# Reading a minibinder's interface with a Bursaphelenchus glutaredoxin-domain protein

A tryptophan, the only one in the target sequence, sits among the tyrosines, leucines and charged residues of this binding site. The target is a glutaredoxin domain-containing protein from Bursaphelenchus, and its partner is an 87-residue helical minibinder.

Target: MGNVVNKDVDTPAVLKDVNDYPVVMYTRPSCGYCKLAKEILLEENVLYREKDLNLHKTMHPEDGMKYINGLIYHTRVTTVPQIFICGEFIGGFTELKKLREEGKLWSTIAKCKDQYDRKPVVDVP

Starting binder: DEALERLFDRLGLSPEERRRTRRILRELERENPVLRDLRSASGERYLTFAQQVADAVRKNRGDERAARRRMRRLLRRNRAFFRRLAQ

Modelled complex:
Amino acid sequence: MGNVVNKDVDTPAVLKDVNDYPVVMYTRPSCGYCKLAKEILLEENVLYREKDLNLHKTMHPEDGMKYINGLIYHTRVTTVPQIFICGEFIGGFTELKKLREEGKLWSTIAKCKDQYDRKPVVDVP
Amino acid sequence: DEALERLFDRLGLSPEERRRTRRILRELERENPVLRDLRSASGERYLTFAQQVADAVRKNRGDERAARRRMRRLLRRNRAFFRRLAQ
């Protein structure tokens, strides 16, 4: 019975959270690239949710590492910021900056506007 | 309420920053019924917005009107998302 092994990773909770808001950014304290990413988002008037990974672990001592492991399992990235637009991982500061420079930031965010106009029927396992 | 004050504690806002943030939130809610709907539907999502208001206040130190103006622009640009989030 392998019923214990999958309890150390909670990717479903991450997927729920990143689909619950048009833009979600994972951060840690004292992160310079996180500050730069927030400046781009503020300048562009982007609505986003920040999730500080240290605060999350502190507030969820029993499940916080499962969540963080779930994030890393999904993105294969251990650094911050980790930025999601419309539920899809786009990368960190470099990738956000590139989207802005190419004039594609708002068109990328707008992709989930139609999903907001309809209720999703899909259950997340 | 108590959840908003806990957010301010976590962000380390000064008493003046708290007063400015509360004032802006009250004005924005008066002007934008969707924010009242958001608060009723999800306190967590409302507090996420409140954090962006607090960040704008902090960034625009001493210029509350600039912070308010930025948040009005953000609300306008994200109106469809606010409507969905408030469901």
């Amino acid at each position: 019975m392998g019923n214990v092994v999958n309890k150390d990773v909670d990717t479903p909770a991450v997927l729920k959270d990143v689909n619950d808001y048009p833009v979600v950014m994972y951060t840690r304290p004292s992160c310079g690239y996180c500050k730069l990413a927030k400046e781009i988002l503020l300048e562009e008037n982007v609505l986003y949710r920040e999730k500080d990974l240290n605060l999350h672990k502190t507030m969820h001592p029993e499940d916080g590492m499962k969540y963080i492991n779930g994030l890393i399992y999904h993105t294969r990235v251990t650094t911050v910021p980790q930025i999601f637009i419309c539920g899809e991982f786009i990368g960190g500061f470099t990738e956000l900056k590139k989207l802005r420079e190419e004039g594609k930031l708002w068109s990328t965010i707008a992709k989930c506007k139609d999903q907001y106009d309809r209720k999703p029927v899909v259950d997340v396992p | 309420d108590e959840a908003l004050e806990r957010l301010f504690d976590r962000l380390g806002l000064s008493p003046e920053e708290r007063r400015r943030t509360r004032r802006i939130l009250r004005e924005l809610e008066r002007e934008n019924p969707v924010l009242r709907d958001l608060r009723s539907a999800s306190g967590e999502r409302y507090l996420t917005f409140a954090q962006q208001v607090a960040d704008a206040v902090r960034k625009n130190r001493g210029d509350e009107r600039a912070a308010r103006r930025r948040m009005r622009r953000l609300l306008r640009r994200n109106r469809a998302f606010f409507r969905r989030l408030a469901q």

Every structure and verdict here is a computed view of the interface, not a laboratory measurement.

The starting binder is our first lead. Its helix 4 runs along target residues 46–50 and reaches D20, Y21 and E39, while its helix 5 meets target N45, L47, W106 and Y116. Mutations always refer to the binder, and each variant is built from and compared with the current lead.

## R70Q

What happens when glutamine replaces this helix 5 arginine?

Prediction: Computed affinity decreases. Glutamine still rests against target L42 but loses the hydrogen bond to its backbone, which may matter in this setting.

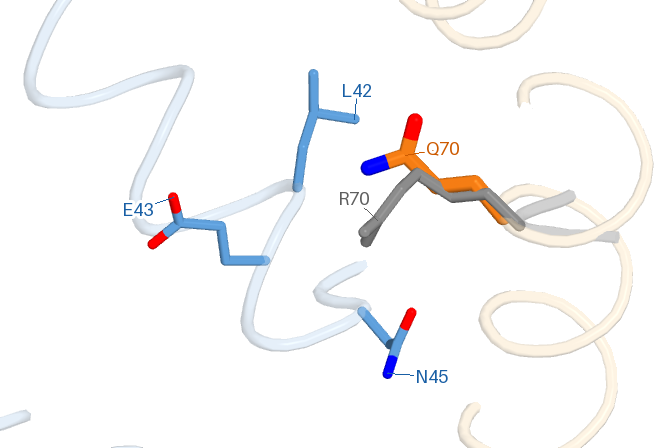
R70Q, with the old side chain gray, the new one orange, and target L42, E43 and N45 blue. Here and below, any dashes link polar atoms that lie close in one sampled model; the description keeps to bonds found in a majority of the models.

## R77I

How does a branched hydrocarbon fare further along helix 5?

Prediction: Modelled affinity decreases sharply. Isoleucine keeps arginine's contact with target W106 and adds N45. Touching the ring is apparently not enough; arginine's reach and positive charge may suit it better.

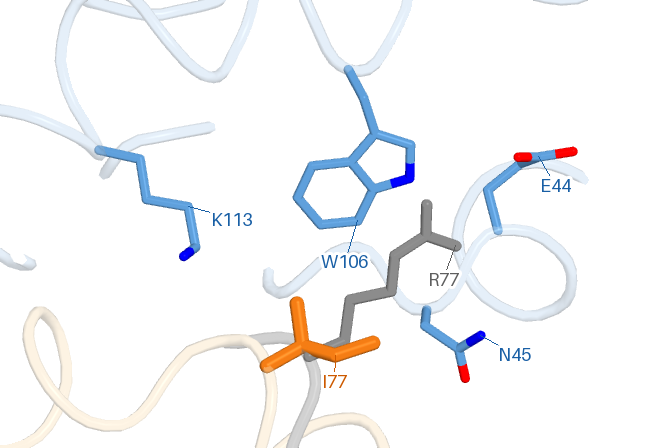
R77I beside target N45 and W106.

## E44W+R45N+L74N+F81W

What do two tryptophans and two asparagines do across helices 4 and 5?

Prediction: Expected affinity decreases. The pose shifts, and binder N45 lacks arginine's salt bridge to target D20, while binder N74 gives up target L47. Binder W44 settles against target R49, and W81 trades target I109 and C112 for Y21 and Y116. No single cause can be isolated.

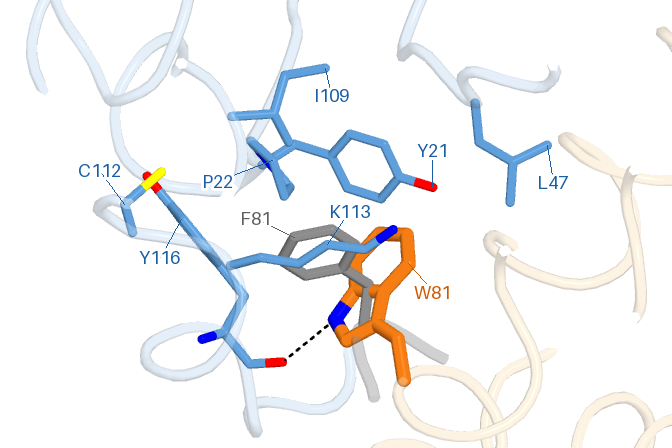
F81W among target Y21, P22, K113 and Y116.

## F49Y+D55N+R73Y+R77P

How does the binder respond to two tyrosines, an asparagine and a proline?

Prediction: There is a large decrease in computed affinity, and no reliable pose emerges. The replaced arginines meet target N45 and W106 in the current lead. Proline may disrupt helix 5, though it is only one of four changes.

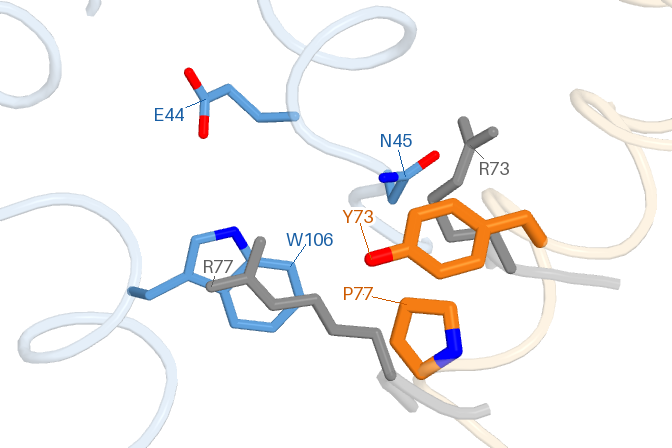
R77P and R73Y, overlaid on the earlier pose, near target N45 and W106.

## F49P+Q51D+R77M+A80I

What if helix 4 takes proline and aspartate while helix 5 becomes more hydrophobic?

Prediction: Modelled affinity decreases steeply, leaving the binder's placement uncertain. In the current lead, binder Q51 hydrogen-bonds to target E50, and A80 touches target K113. A helix distorted by proline and the removal of binder R77 are both plausible causes.

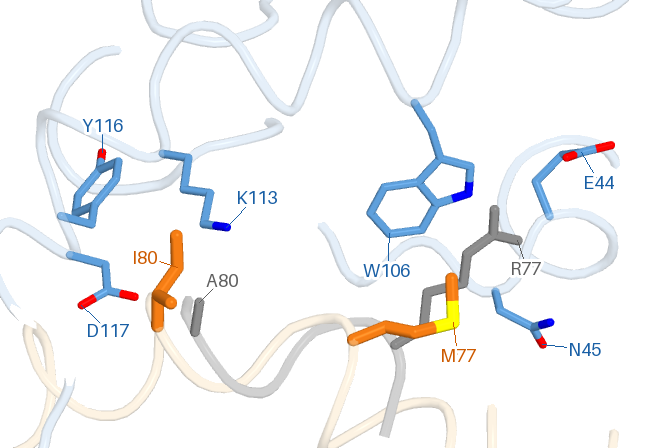
R77M and A80I with target W106 and K113.

## R10E+R70Q+L74F+N78H

Where does a charge reversal in helix 1 lead, alongside three helix 5 changes?

Prediction: Expected affinity decreases greatly, with no dependable arrangement to inspect. Binder L74 and N78 normally fit against target N45 and L47, with N78 bonding to the backbone. Rigid rings may fit poorly there.

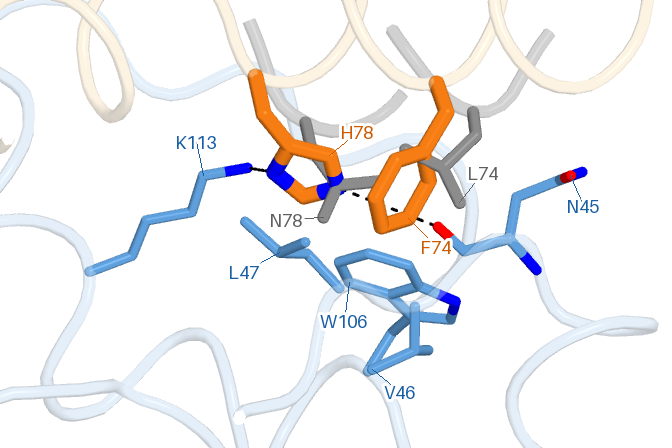
N78H and L74F by target N45, V46 and L47.

## S40R+T48N+Q52I

What comes of arginine in helix 3 with asparagine and isoleucine in helix 4?

Prediction: Computed affinity decreases markedly, and the complex cannot be placed with confidence. Isoleucine cannot make binder Q52's side-chain hydrogen bonds to the target backbone at V46 and Y48. However, binder T48, which bonds to target R49, also changes, as does the noncontacting S40, so the cause stays open.

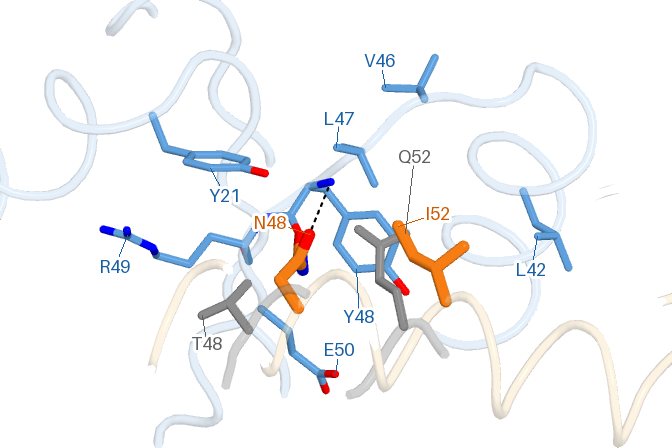
T48N and Q52I along target V46, Y48 and R49.

## E44S+D55Y+R77W

What follows when three charged residues become serine and two aromatics?

Prediction: A large decrease in modelled affinity follows. Binder Y55 reaches target K38, and W77 adds target N45 and P120 to its W106 contact. Meanwhile, binder K59 loses its salt bridge to target E39. Extra contact need not help, perhaps because tryptophan lacks the arginine's charge.

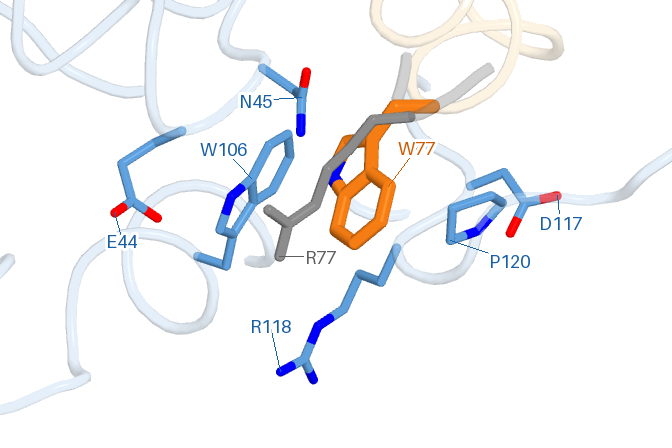
R77W near target N45, W106 and P120.

## R45S+Q52F+R70A+A86R

How do two smaller side chains combine with two larger ones?

Prediction: Expected affinity is essentially unchanged. The binder adopts another pose, with F52 spread over target L41, L42 and residues 45–48, and R86 against target V122. This packing may offset the lost backbone hydrogen bonds and the lost salt bridge to target D20. The starting binder remains the current lead.

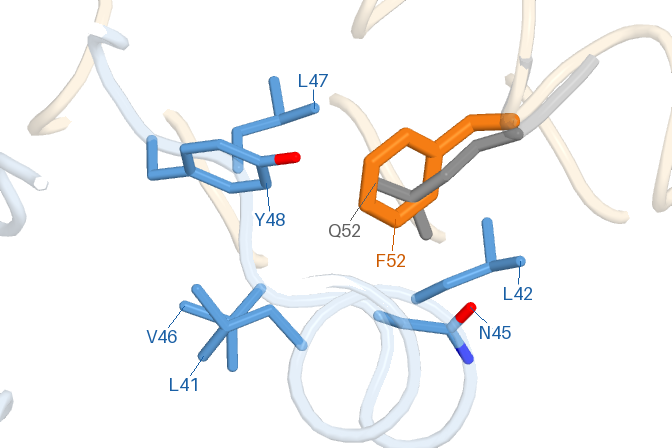
Q52F near target L42, L47 and Y48, with the old binder overlaid on the new pose.

## R45H+T48N+D55A+K59V

What happens when helix 4 sheds three charges and swaps threonine for asparagine?

Prediction: Computed affinity increases, and this variant becomes the current lead. Binder H45 exchanges the salt bridge to target D20 for a hydrogen bond to Y21. Binder N48 bonds to the target backbone at Y48 and E50, plausibly because an amide can both donate and accept. Binder V59 keeps target L42 without the E39 salt bridge, and A55 only grazes the surface. The four mutations share the credit.

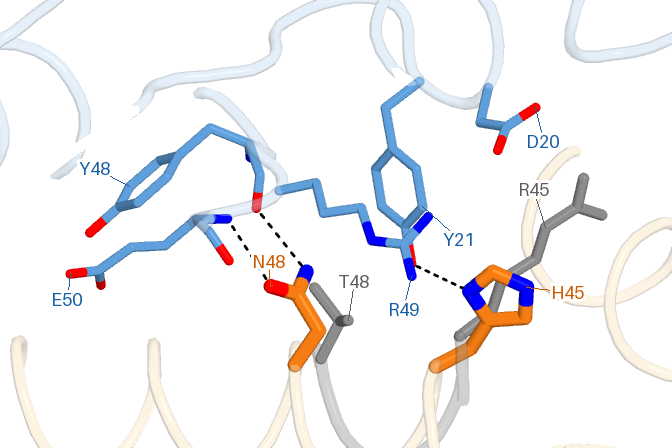
T48N and R45H facing target Y21, Y48 and E50.

## R10D+R77Y+L85A

What is the effect of replacing two arginines and trimming a leucine near the binder's end?

Prediction: Modelled affinity decreases, and the pose moves. Binder D10 loses the salt bridge that R10 now makes with target D52. Binder Y77 still meets target W106 but lacks arginine's bonds to the target backbone at E44 and N45. Either loss could contribute.

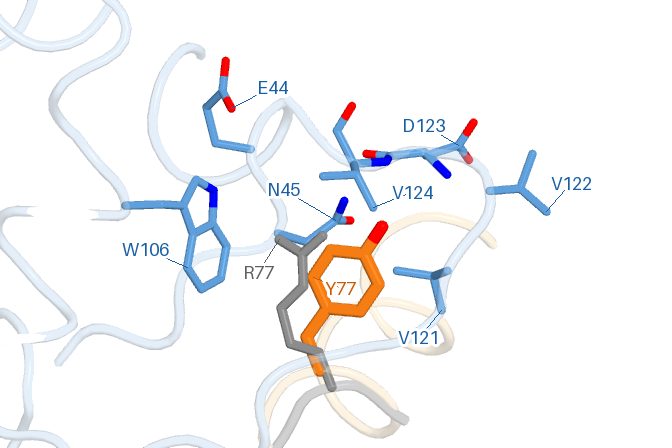
R77Y beside target E44, N45 and W106.

## R70Q

How does this glutamine fare alongside the altered helix 4?

Prediction: This time expected affinity increases, and R70Q joins the current lead. Glutamine stays against target L42 while giving up backbone bonds to L42 and E43, and binder A56 now touches L42 too. The contacts do not clearly explain the gain, but the reversal shows that a mutation's effect depends on the surrounding sequence.

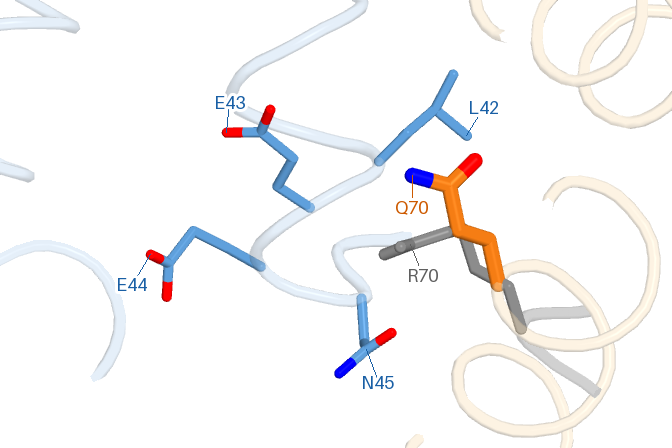
R70Q next to target L42 and E43.

## R77A+R84E+L85Q

What if the end of helix 5 loses two arginines and a leucine?

Prediction: The result is a decrease in computed affinity. Binder A77 scarcely reaches target W106, and E84 touches target Y116 without arginine's backbone bond. A negative charge may also be unwelcome near target D117.

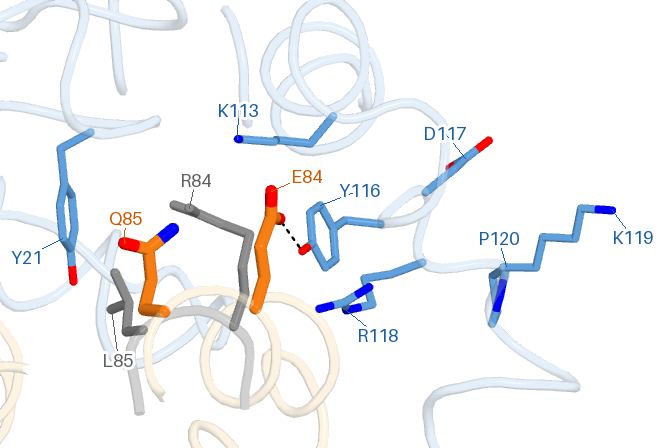
R84E and L85Q near target Y21, Y116 and D117.

## L74F

How does exchanging one hydrophobic residue for another play out in helix 5?

Prediction: Modelled affinity decreases sharply. Phenylalanine touches target N45, V46 and L47 just as leucine does, but binder Q51 and Q52 lose contacts, including a bond to the backbone of target V46. The larger ring may keep helix 4 from seating closely.

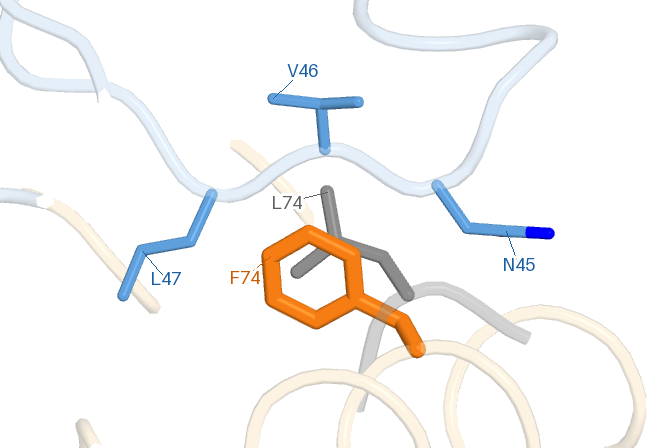
L74F against target N45, V46 and L47.

## Q52I+R73A+F82L

What do three aliphatic replacements bring to helices 4 and 5?

Prediction: Expected affinity increases, so all three enter the current lead. Binder I52 rests on target Y48 without glutamine's backbone bonds, A73 largely releases target N45, and L82 retains target L47. Binder R84 gains a bond to the backbone of target R118, and L85 meets target Y21. Helix 5 may seat better, though no single mutation can claim the gain.

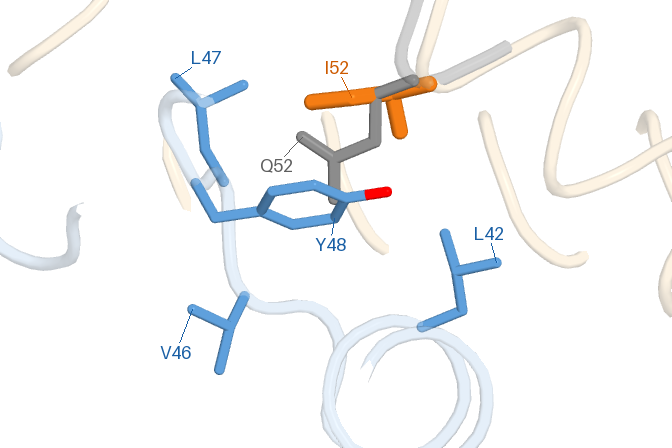
Q52I beside target V46, L47 and Y48.

## A55L+Q70M+F81M

What difference do a leucine and two flexible methionines make?

Prediction: Computed affinity holds about level, and the current lead stays. Binder L55 gains target K38 and L42, and M70 keeps L42. Binder M81 retains target Y21, P22 and L47 but loses Y116 and D117. These gains and losses may cancel.

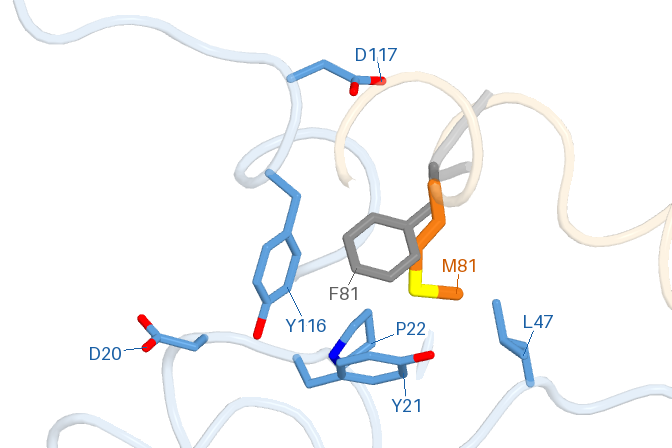
F81M among target Y21, P22, L47 and Y116.

## R10G+E44Q+I52Y+A56L

How does glycine in helix 1 combine with a bulkier helix 4?

Prediction: Modelled affinity decreases, and the binder sits differently. Binder Y52 leaves target Y48 for E50, D52 and L55, while Q44 loses the salt bridge to target R49. Binder L56 finds no lasting partner. The added bulk may fit the earlier pose poorly.

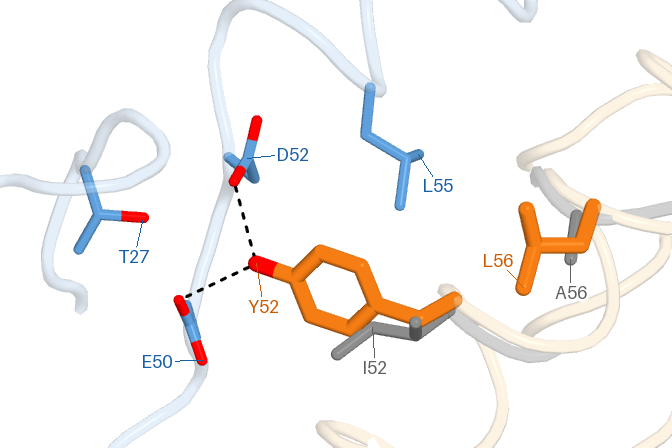
I52Y and A56L with target E50, D52 and L55, the old binder overlaid on the new pose.

## A73K+L74N+F81Y+R84V

What results from four changes confined to helix 5?

Prediction: Expected affinity decreases greatly, and no trustworthy pose remains. In the current lead, binder L74 and F81 cover target L47, while R84 bonds to the target backbone at Q115, Y116 and R118. Adding polarity to that patch while removing the arginine may undermine both regions.

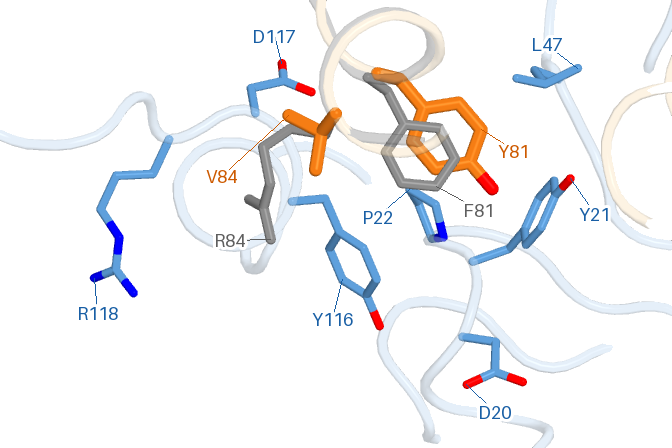
F81Y and R84V, overlaid on the earlier pose, near target L47, Y116 and R118.

## Q70E+A73V+A80D

How does helix 5 fare with two added acids and a valine?

Prediction: Computed affinity decreases. Binder E70 and V73 gain contacts with target N45, but D80 loses alanine's contact with target D117, and binder R84 loses its bond to target R118. Repulsion between the two aspartates is one possible reason.

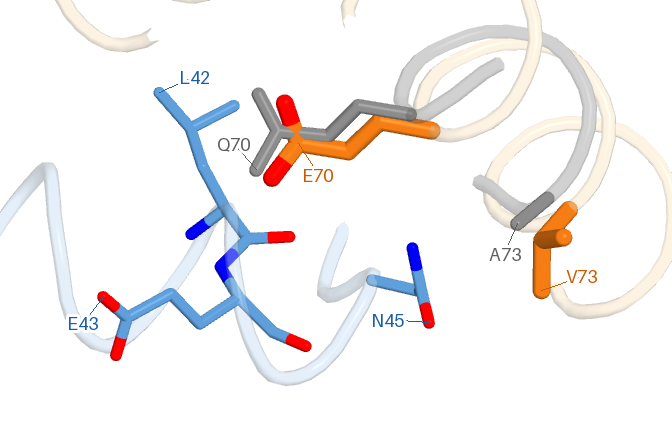
Q70E and A73V by target L42, E43 and N45.

## The resulting design

The best design carries R45H+T48N+Q52I+D55A+K59V+R70Q+R73A+F82L. Its interface is confidently modelled, and its predicted affinity is far above that of the starting binder.

Final binder: DEALERLFDRLGLSPEERRRTRRILRELERENPVLRDLRSASGEHYLNFAQIVAAAVRVNRGDERAARRQMRALLRRNRAFLRRLAQ

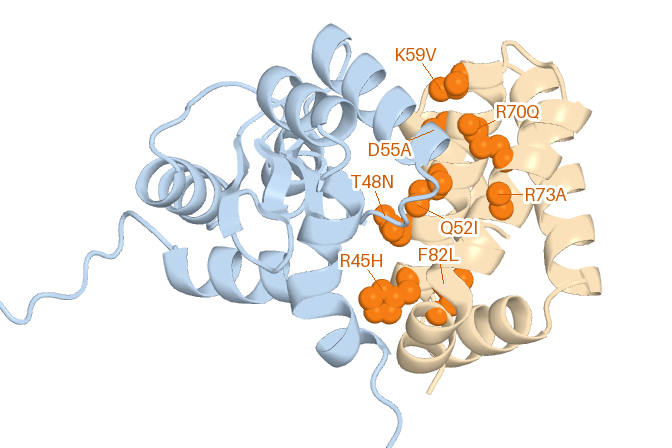
The final complex, with the target pale blue, the binder pale orange and side chains that differ from the start as orange spheres.

## What this target wants from a binder

The predictions favor a hydrophobic cover for target L47, supplied by binder L74, F81 and L82. Leucine is preferred at 74, while methionine at 81 is tolerated in one combination. Around this patch, they favor binder R77 against target W106 and R84 bonding to the target backbone near Y116. Every variant that replaces either arginine has lower predicted affinity, although only position 77 is tested alone.

On helix 4, the favored combination pairs binder E44 with target R49, H45 with target Y21, and N48 with the target backbone. Nonpolar I52 and V59 lie against target Y48 and L42, respectively. Glutamine is favored at binder position 70 with the altered helix 4, but not with the original.

The predictions argue against phenylalanine at binder position 74 and, more tentatively, against asparagine there, prolines within the contact helices, and acids at 80 or 84. They favor side chains that fit together over those that simply touch more of the target.